# Designing a nanobody against the FaeA-like protein of Serratia marcescens

The target is the FaeA-like protein of Serratia marcescens, with the sequence: MALREMHSALVELSHNEKRKVEGEKQETWPGTRELAEQCDVDIYRARALLLKLVEQKLARKSEKRFHKSLRWLAINTRN

The starting nanobody, numbered sequentially along its chain, is: QVQLQESGGGLVQPGGSLRLSCAASGTTVSSVGMGWYRQAPGKERELVASISSSGSTYYAESVEGRFTISRDNVKNTLYLQMNSLKPEDTAMYYCRDFGTRSWGQGTQVTVSS

The two are predicted to dock like this:
Amino acid sequence: MALREMHSALVELSHNEKRKVEGEKQETWPGTRELAEQCDVDIYRARALLLKLVEQKLARKSEKRFHKSLRWLAINTRN
Amino acid sequence: QVQLQESGGGLVQPGGSLRLSCAASGTTVSSVGMGWYRQAPGKERELVASISSSGSTYYAESVEGRFTISRDNVKNTLYLQMNSLKPEDTAMYYCRDFGTRSWGQGTQVTVSS
């Protein structure tokens, strides 16, 4: 499923230490383009899938654009 | 050259436990996250669990409370402790290094009565 693939990609990139800071530095979160590239979908479909993940409480969307794009972070399920 | 080698799979009865290991070698990688995926025949590969270098974890809903991911940084080894195994956990399990995007060859887990 494309939604499951996008969620997995977001978790992978959110767990990339060089870009992830514990939810407070949103500019380091994965951007739409790199998620689209990892899932081999266009940017418009990637954004649609990411918004669905937000609706399902599996992802957070940044409060503003950073480097001209919205940023996304996977919601961890365990501590 | 990064190499990932999974081990610890096998045949187990429902309710049983297994511990998977993923030994990493040849890596020049800074601390990045790792995870376990699984793929059953005819199905898409799915993320089961992942852990960041800081210890933050994620578990798929289907395994939450039964599986535990951990890492031994000295041995450069990733683990997946699988408890209360069910037939639907039957799959090939793969280790993945998120920094290099490398995959292991997989280890088979079969849960059947």

All structures and binding effects here are model predictions, and experiments might show something different.

## CDR2 against the target's helix

When Tyr58 to Asn is modeled in the binder's CDR2, the complex is destabilized. The tyrosine packs against His7 and Val11 on a target helix, whereas the asparagine variant has no reliable placement. A short polar amide is probably a poor substitute for a broad ring over this partly nonpolar patch. The starting design remains the current lead.

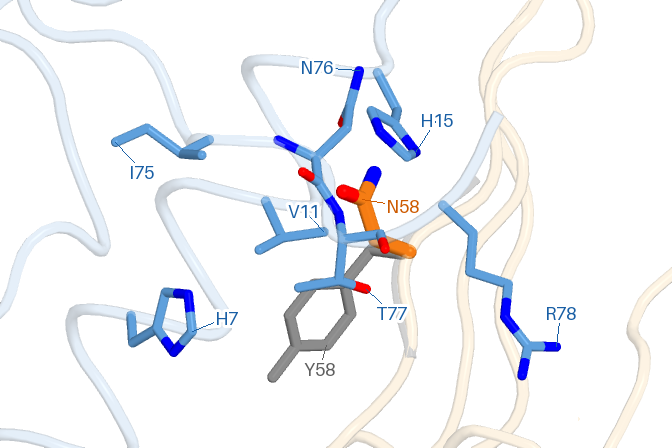
Tyr58 to Asn is overlaid on the earlier pose near target His7 and Val11, with the old side chain gray, the new one orange and target residues blue. Each close-up shows one of several predicted models, with close polar atoms joined by dashes; the text goes by what most predictions agree on, which may be fewer bonds.

The binder is next changed by Val32 to Asp in CDR1 together with Tyr58 to Phe, with no net effect on predicted binding. Phe58 covers target His7 and Val11 as tyrosine did, suggesting that the ring matters more than its hydroxyl. Val32 only grazes target Glu17, while Asp32 rests on target Asn16. Binder Ser31 and Ser56 also gain hydrogen bonds, to target Glu17 and Lys20 respectively. These extra contacts bring no overall advantage, and neither mutation is kept.

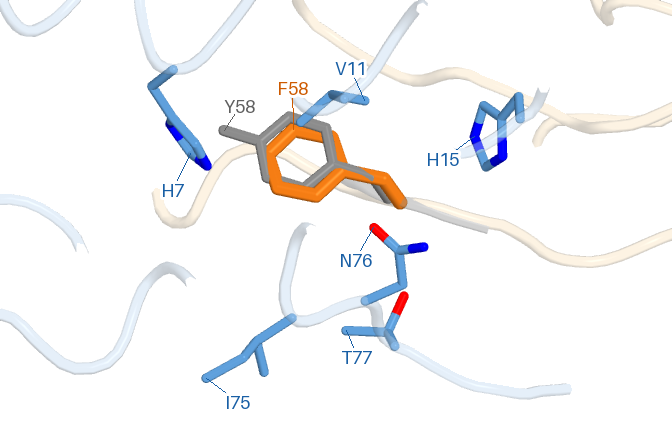
Tyr58 to Phe is shown beside target His7, Val11 and His15.

Carrying Ser50 to Thr in CDR2, the binder is expected to attach less firmly. Serine hydrogen-bonds to target His15. Threonine also has a hydroxyl, yet the variant cannot be positioned with confidence, perhaps because its added methyl crowds the site or turns the hydroxyl away. Ser50 stays.

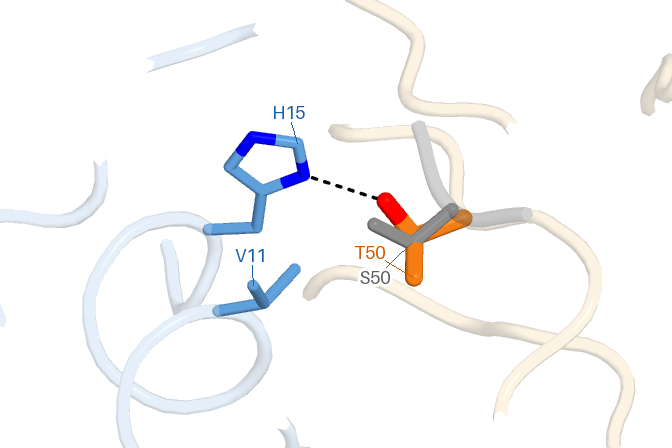
Ser50 to Thr is shown with target Val11 and His15.

## Around the target's Glu12 and His15

Predicted engagement of the target wanes with Arg96 to Asn in CDR3. Arginine lies against target Glu12 and forms a salt bridge with it, pairing opposite charges. Asparagine is shorter and neutral, which likely explains why this design finds no dependable binding mode. Arg96 is retained.

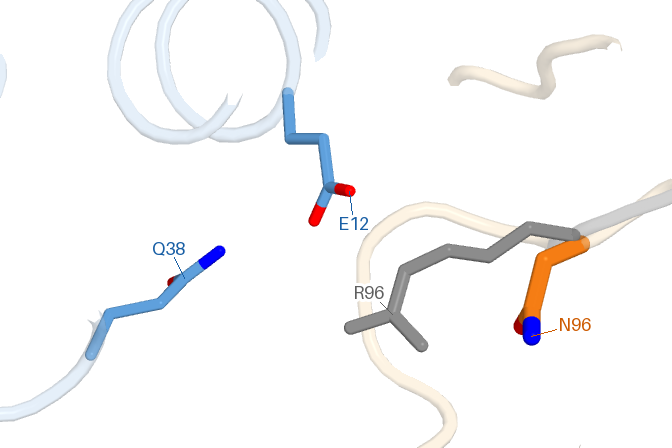
Arg96 to Asn is overlaid on the earlier pose, near target Glu12 and Gln38.

The computed outcome of Ser52 to Asn in CDR2 is no real change in binding. Both side chains rest against target His15, so there seems to be room for a slightly larger polar group, though it adds no new interaction. The current lead keeps serine.

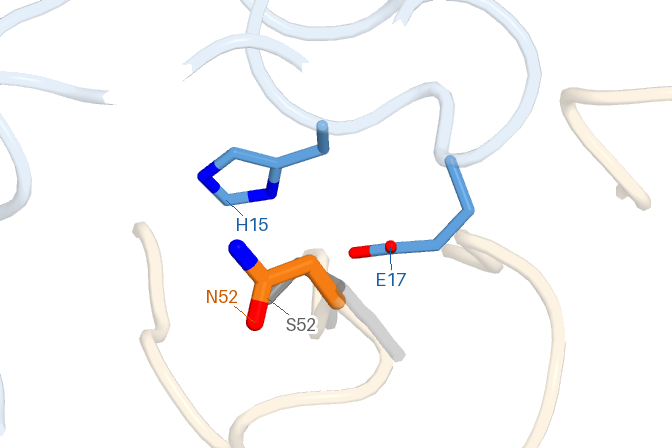
Ser52 to Asn is shown with target His15 and Glu17.

Modeling Phe98 to Tyr in CDR3 stabilizes the complex. The ring still packs on target Glu12 and His15, and the residue now also lies against target Asn16 and makes a hydrogen bond to it involving the backbone. Framework Tyr37 of the binder loses its hydrogen bond to target Glu12, apparently an affordable trade. Tyrosine may suit this polar edge of the helix because it adds a hydroxyl while preserving the ring. This design becomes the current lead.

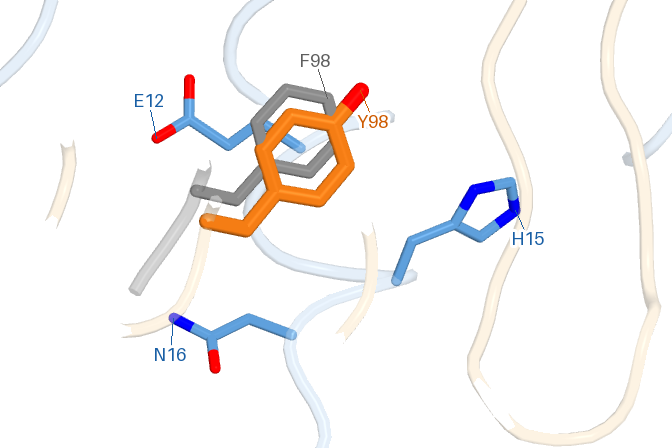
Phe98 to Tyr is shown with target Glu12, His15 and Asn16.

## CDR2 along the target's C-terminal tail

Changing Tyr59 to His in CDR2 severely impairs predicted binding. Tyr59 makes a backbone hydrogen bond to Thr77 in the target's tail, and the histidine variant has no trustworthy pose. That bond alone does not explain why the side chain matters so much, though the larger ring may help hold this stretch of the binder in shape. The mutation is dropped.

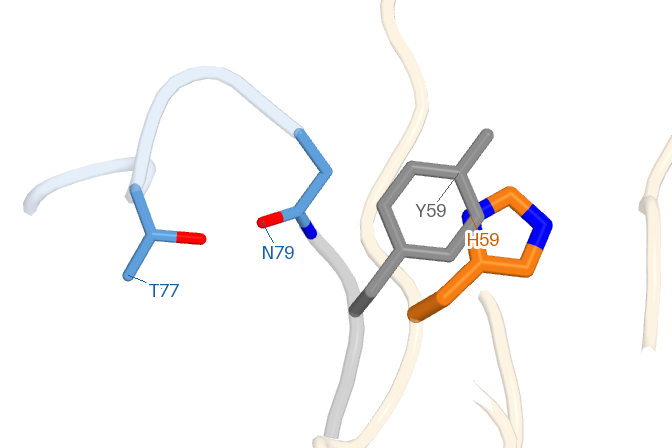
Tyr59 to His is shown near target Thr77 and Asn79.

With Ser56 to Gln, also in CDR2, the binder is predicted to attach more firmly. Serine only skims target His15, Asn76 and Asn79. The longer glutamine reaches Asn76, packs against it and forms a hydrogen bond, an interaction well suited to two amides. Binder Tyr59 and framework Thr68 also pick up target Asn79, by packing and hydrogen bonding respectively, while binder Ser53 leaves target Glu17. A better-held tail is the likely source of the gain, and the current lead now carries Gln56 and Tyr98.

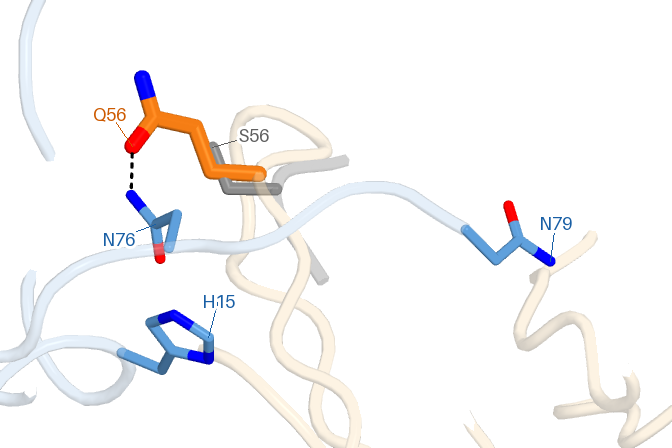
Ser56 to Gln is shown with target His15, Asn76 and Asn79.

Modeled engagement falls sharply in the Tyr59 to Ile variant. In the current lead, the tyrosine packs against target Arg78 and Asn79 as well as bonding to Thr77. With isoleucine, no convincing complex emerges. A branched aliphatic group presumably cannot offer the tail the same flat surface, and Tyr59 stays.

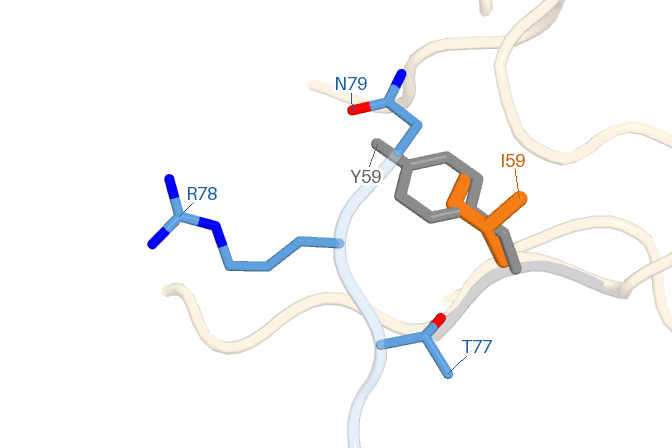
Tyr59 to Ile is overlaid on the earlier pose, beside target Thr77, Arg78 and Asn79.

The predicted outcome of Tyr59 to His, now alongside Gln56, is a large loss of binding. The tyrosine's contacts with target Thr77, Arg78 and Asn79 give way to an uncertain placement. Since histidine is aromatic too, a ring alone appears insufficient, and tyrosine's size or hydroxyl may count. The current lead is unchanged.

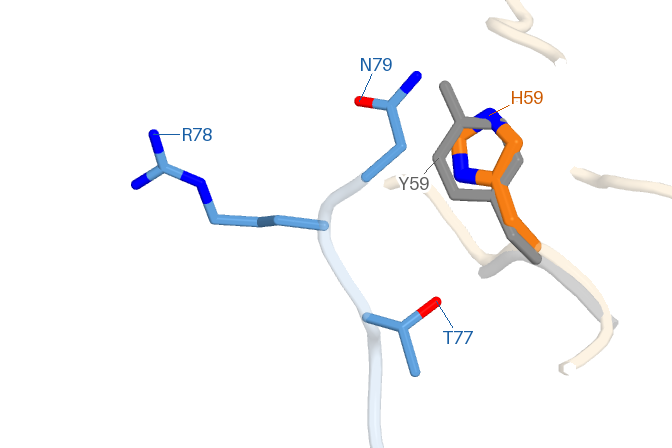
Tyr59 to His is overlaid on the earlier pose, with target Thr77, Arg78 and Asn79.

When Thr57 to Ser is modeled in CDR2, the complex becomes less stable. Threonine pairs backbone to backbone with target Thr77 and also bonds to that backbone through its side chain. Serine keeps the pairing and extends it to target Arg78, but loses the side-chain bond. Binder Tyr58 comes off target Thr77 and binder Thr68 releases target Asn79, although binder Ser53 and Glu64 gain some packing. Threonine's methyl may help aim its hydroxyl, so the bond is harder for serine to make. Thr57 is kept.

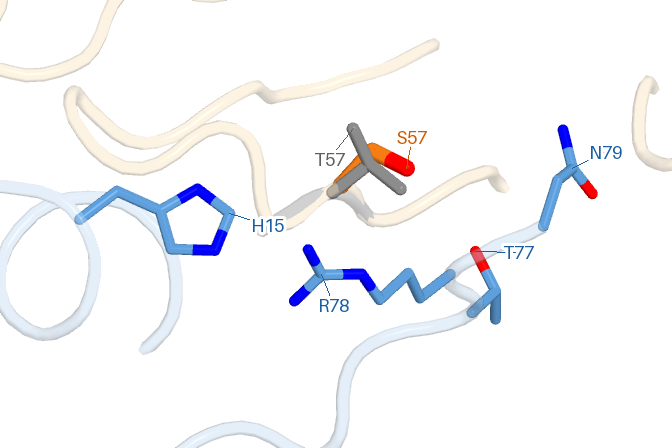
Thr57 to Ser is shown with target Thr77, Arg78 and Asn79.

## The outer loops and the helical face

The binder next takes Ser31 to Gln in CDR1 and Arg101 to Phe in CDR3, and predicted binding is greatly impaired. Position 31 has no stable target contact in either form. Arg101 lies at the fringe of target Glu12, Leu13 and Gln38, whereas phenylalanine packs on Glu12, and binder Tyr37 regains its bond to that glutamate. Removing a positive charge near an acidic residue is a plausible cause, but the pair leaves each mutation's share uncertain. Both are discarded.

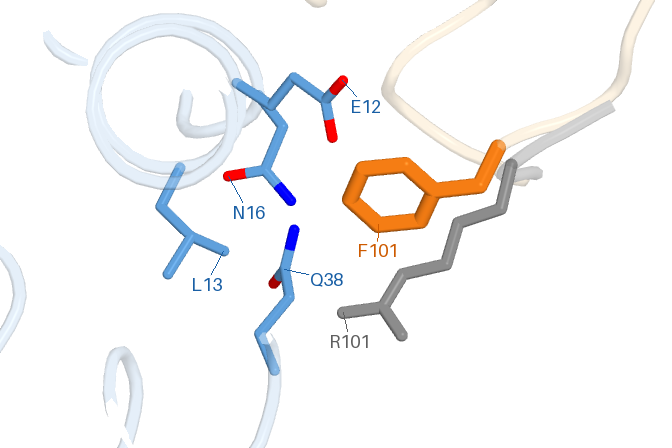
Arg101 to Phe is shown with target Glu12, Leu13 and Gln38.

Carrying Tyr58 to Ser, the binder is expected to hold the target much less firmly. The tyrosine now spans target His7, Val11 and Thr77, touching both helix and tail, and the serine variant cannot be placed reliably. Together with the asparagine and phenylalanine designs, this suggests a need for a large ring that a hydroxyl cannot meet. Tyr58 remains.

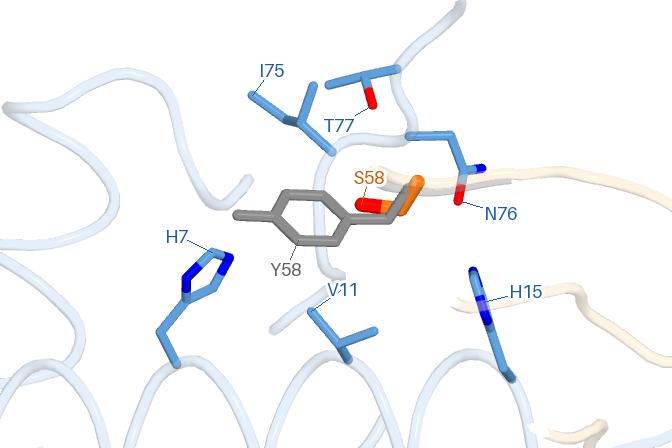
Tyr58 to Ser is overlaid on the earlier pose, near target His7, Val11 and Thr77.

Computed engagement of the target drops steeply with Arg101 to Val. Arginine's light contacts with target Glu12, Leu13 and Gln38 would hardly foretell this, yet the valine variant yields no credible pose. Because this mutation is made alone, it shows that the position matters, possibly through a charge attraction that needs no tight packing. Arginine stays.

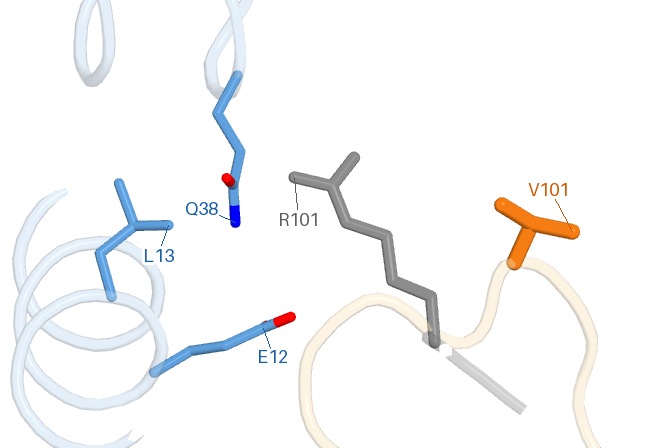
Arg101 to Val is overlaid on the earlier pose, with target Glu12, Leu13 and Gln38.

The outcome of Ser31 to Lys in CDR1 with Gly99 to Ser in CDR3 is a predicted gain in binding. Gly99 scarcely meets target Asn16, whereas Ser99 hydrogen-bonds to target Glu17 and makes a backbone hydrogen bond with target Lys18. Lys31 brushes Glu17, where Ser31 had no lasting contact. Both the new bonds and the positive charge near a glutamate could help, so neither mutation can take sole credit. Both join Gln56 and Tyr98 in the current lead.

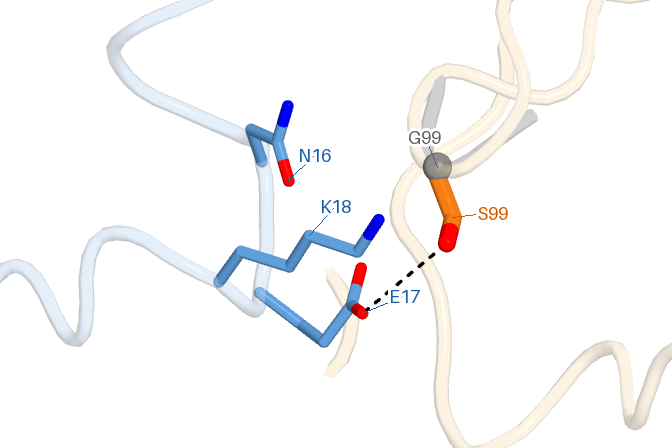
Gly99 to Ser is shown with target Asn16, Glu17 and Lys18.

When Ile51 to Thr in CDR2 and Arg101 to Lys are modeled together, the complex is essentially unaffected. Either residue at position 51 makes only glancing contact with target His15. Arg101 hydrogen-bonds to target Gln38 in the current lead, while lysine just grazes Gln38 and Glu12. Set beside the phenylalanine and valine designs, this hints that a long, positive side chain matters more than that particular bond. Neither mutation is adopted.

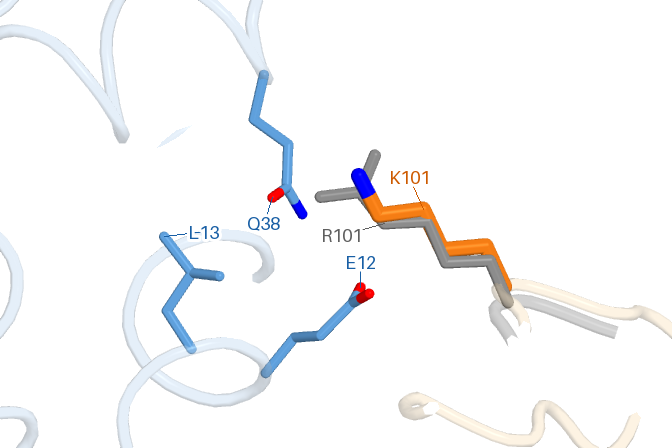
Arg101 to Lys is shown with target Glu12, Leu13 and Gln38.

## The tail and the His15 patch

Changing Thr57 to Arg impairs predicted binding. The backbone pairing with target Thr77 survives, but threonine's side-chain bond disappears, as does the bond from binder Thr68 to target Asn79. Binder Tyr59 and Glu64 gain packing on Thr77, seemingly too little to compensate. Serine gave up the same bonds, which suggests that threonine's branched shape and hydroxyl work together to position the tail. Thr57 stays.

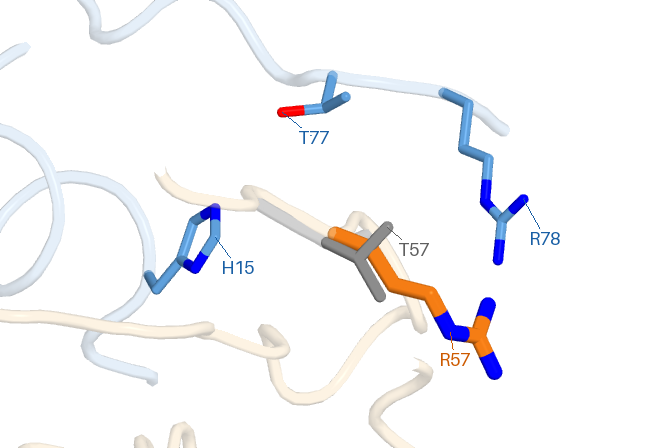
Thr57 to Arg is shown with target His15, Thr77 and Arg78.

Given Tyr59 to Ile on the current lead, the binder is predicted to attach far less firmly. This time the model offers a structure to inspect. Isoleucine has only fleeting contact with target Asn76 and Arg78, replacing tyrosine's bond to Thr77 and its packing on Arg78 and Asn79. Binder Gln56 loses target Asn76, and binder Thr57 trades its bonds with target Thr77 for a backbone bond to Asn76, while binder Glu64 meets target Arg78. The tail appears to slip, implying that Tyr59 supports its neighbors' contacts too. The mutation is not kept.

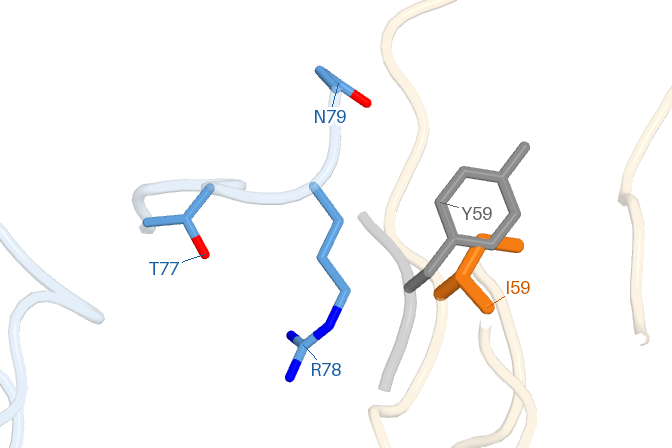
Tyr59 to Ile is shown with target Thr77, Arg78 and Asn79.

Predicted engagement weakens greatly in the Tyr98 to Trp variant. Tyrosine packs on target Glu12 and His15 and bonds with Asn16, while tryptophan leaves the binder without a well-defined pose. A site that accepts phenylalanine and prefers tyrosine may be too tight for a fused double ring. Tyr98 is retained.

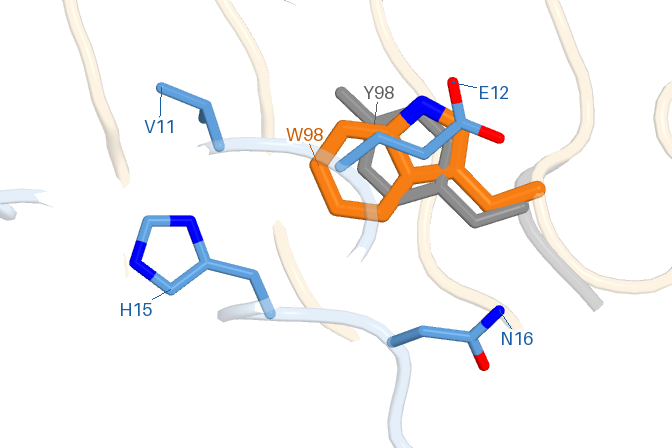
Tyr98 to Trp is overlaid on the earlier pose, near target Glu12, His15 and Asn16.

## What the target wants from a binder

The best design carries Ser31 to Lys, Ser56 to Gln, Phe98 to Tyr and Gly99 to Ser. It is predicted to bind far better than the starting nanobody, with a confidently modeled interface.

Its sequence is: QVQLQESGGGLVQPGGSLRLSCAASGTTVSKVGMGWYRQAPGKERELVASISSSGQTYYAESVEGRFTISRDNVKNTLYLQMNSLKPEDTAMYYCRDYSTRSWGQGTQVTVSS

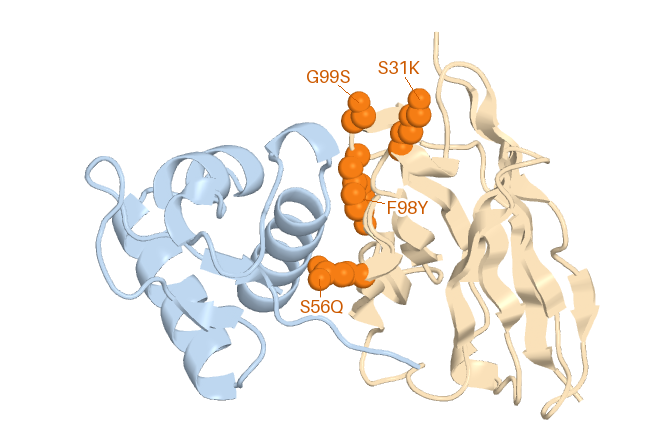
The whole final complex is shown with the target pale blue, the binder pale orange and the side chains that differ from the start as orange spheres.

The predictions favor a binder that holds the target's helix and C-terminal tail together. On the helix, they favor a six-membered aromatic ring at binder position 58 over target His7 and Val11, a small serine at 50 bonded to target His15, and tyrosine at 98 across target Glu12, His15 and Asn16. Near target Glu12, they favor Arg96 for its salt bridge and a long, positive residue at 101. The binder's Lys31 and Ser99, around target Glu17, are supported as a pair.

Along the tail, the favored binder residues are Gln56 to reach target Asn76, Thr57 to bond with the backbone of target Thr77, and Tyr59 to lie against target Arg78 and Asn79.

The predictions argue against small polar residues at binder position 58, removing the charge at 96 or 101, adding bulk with threonine at 50 or tryptophan at 98, and replacing Thr57 or Tyr59, even with a similar side chain.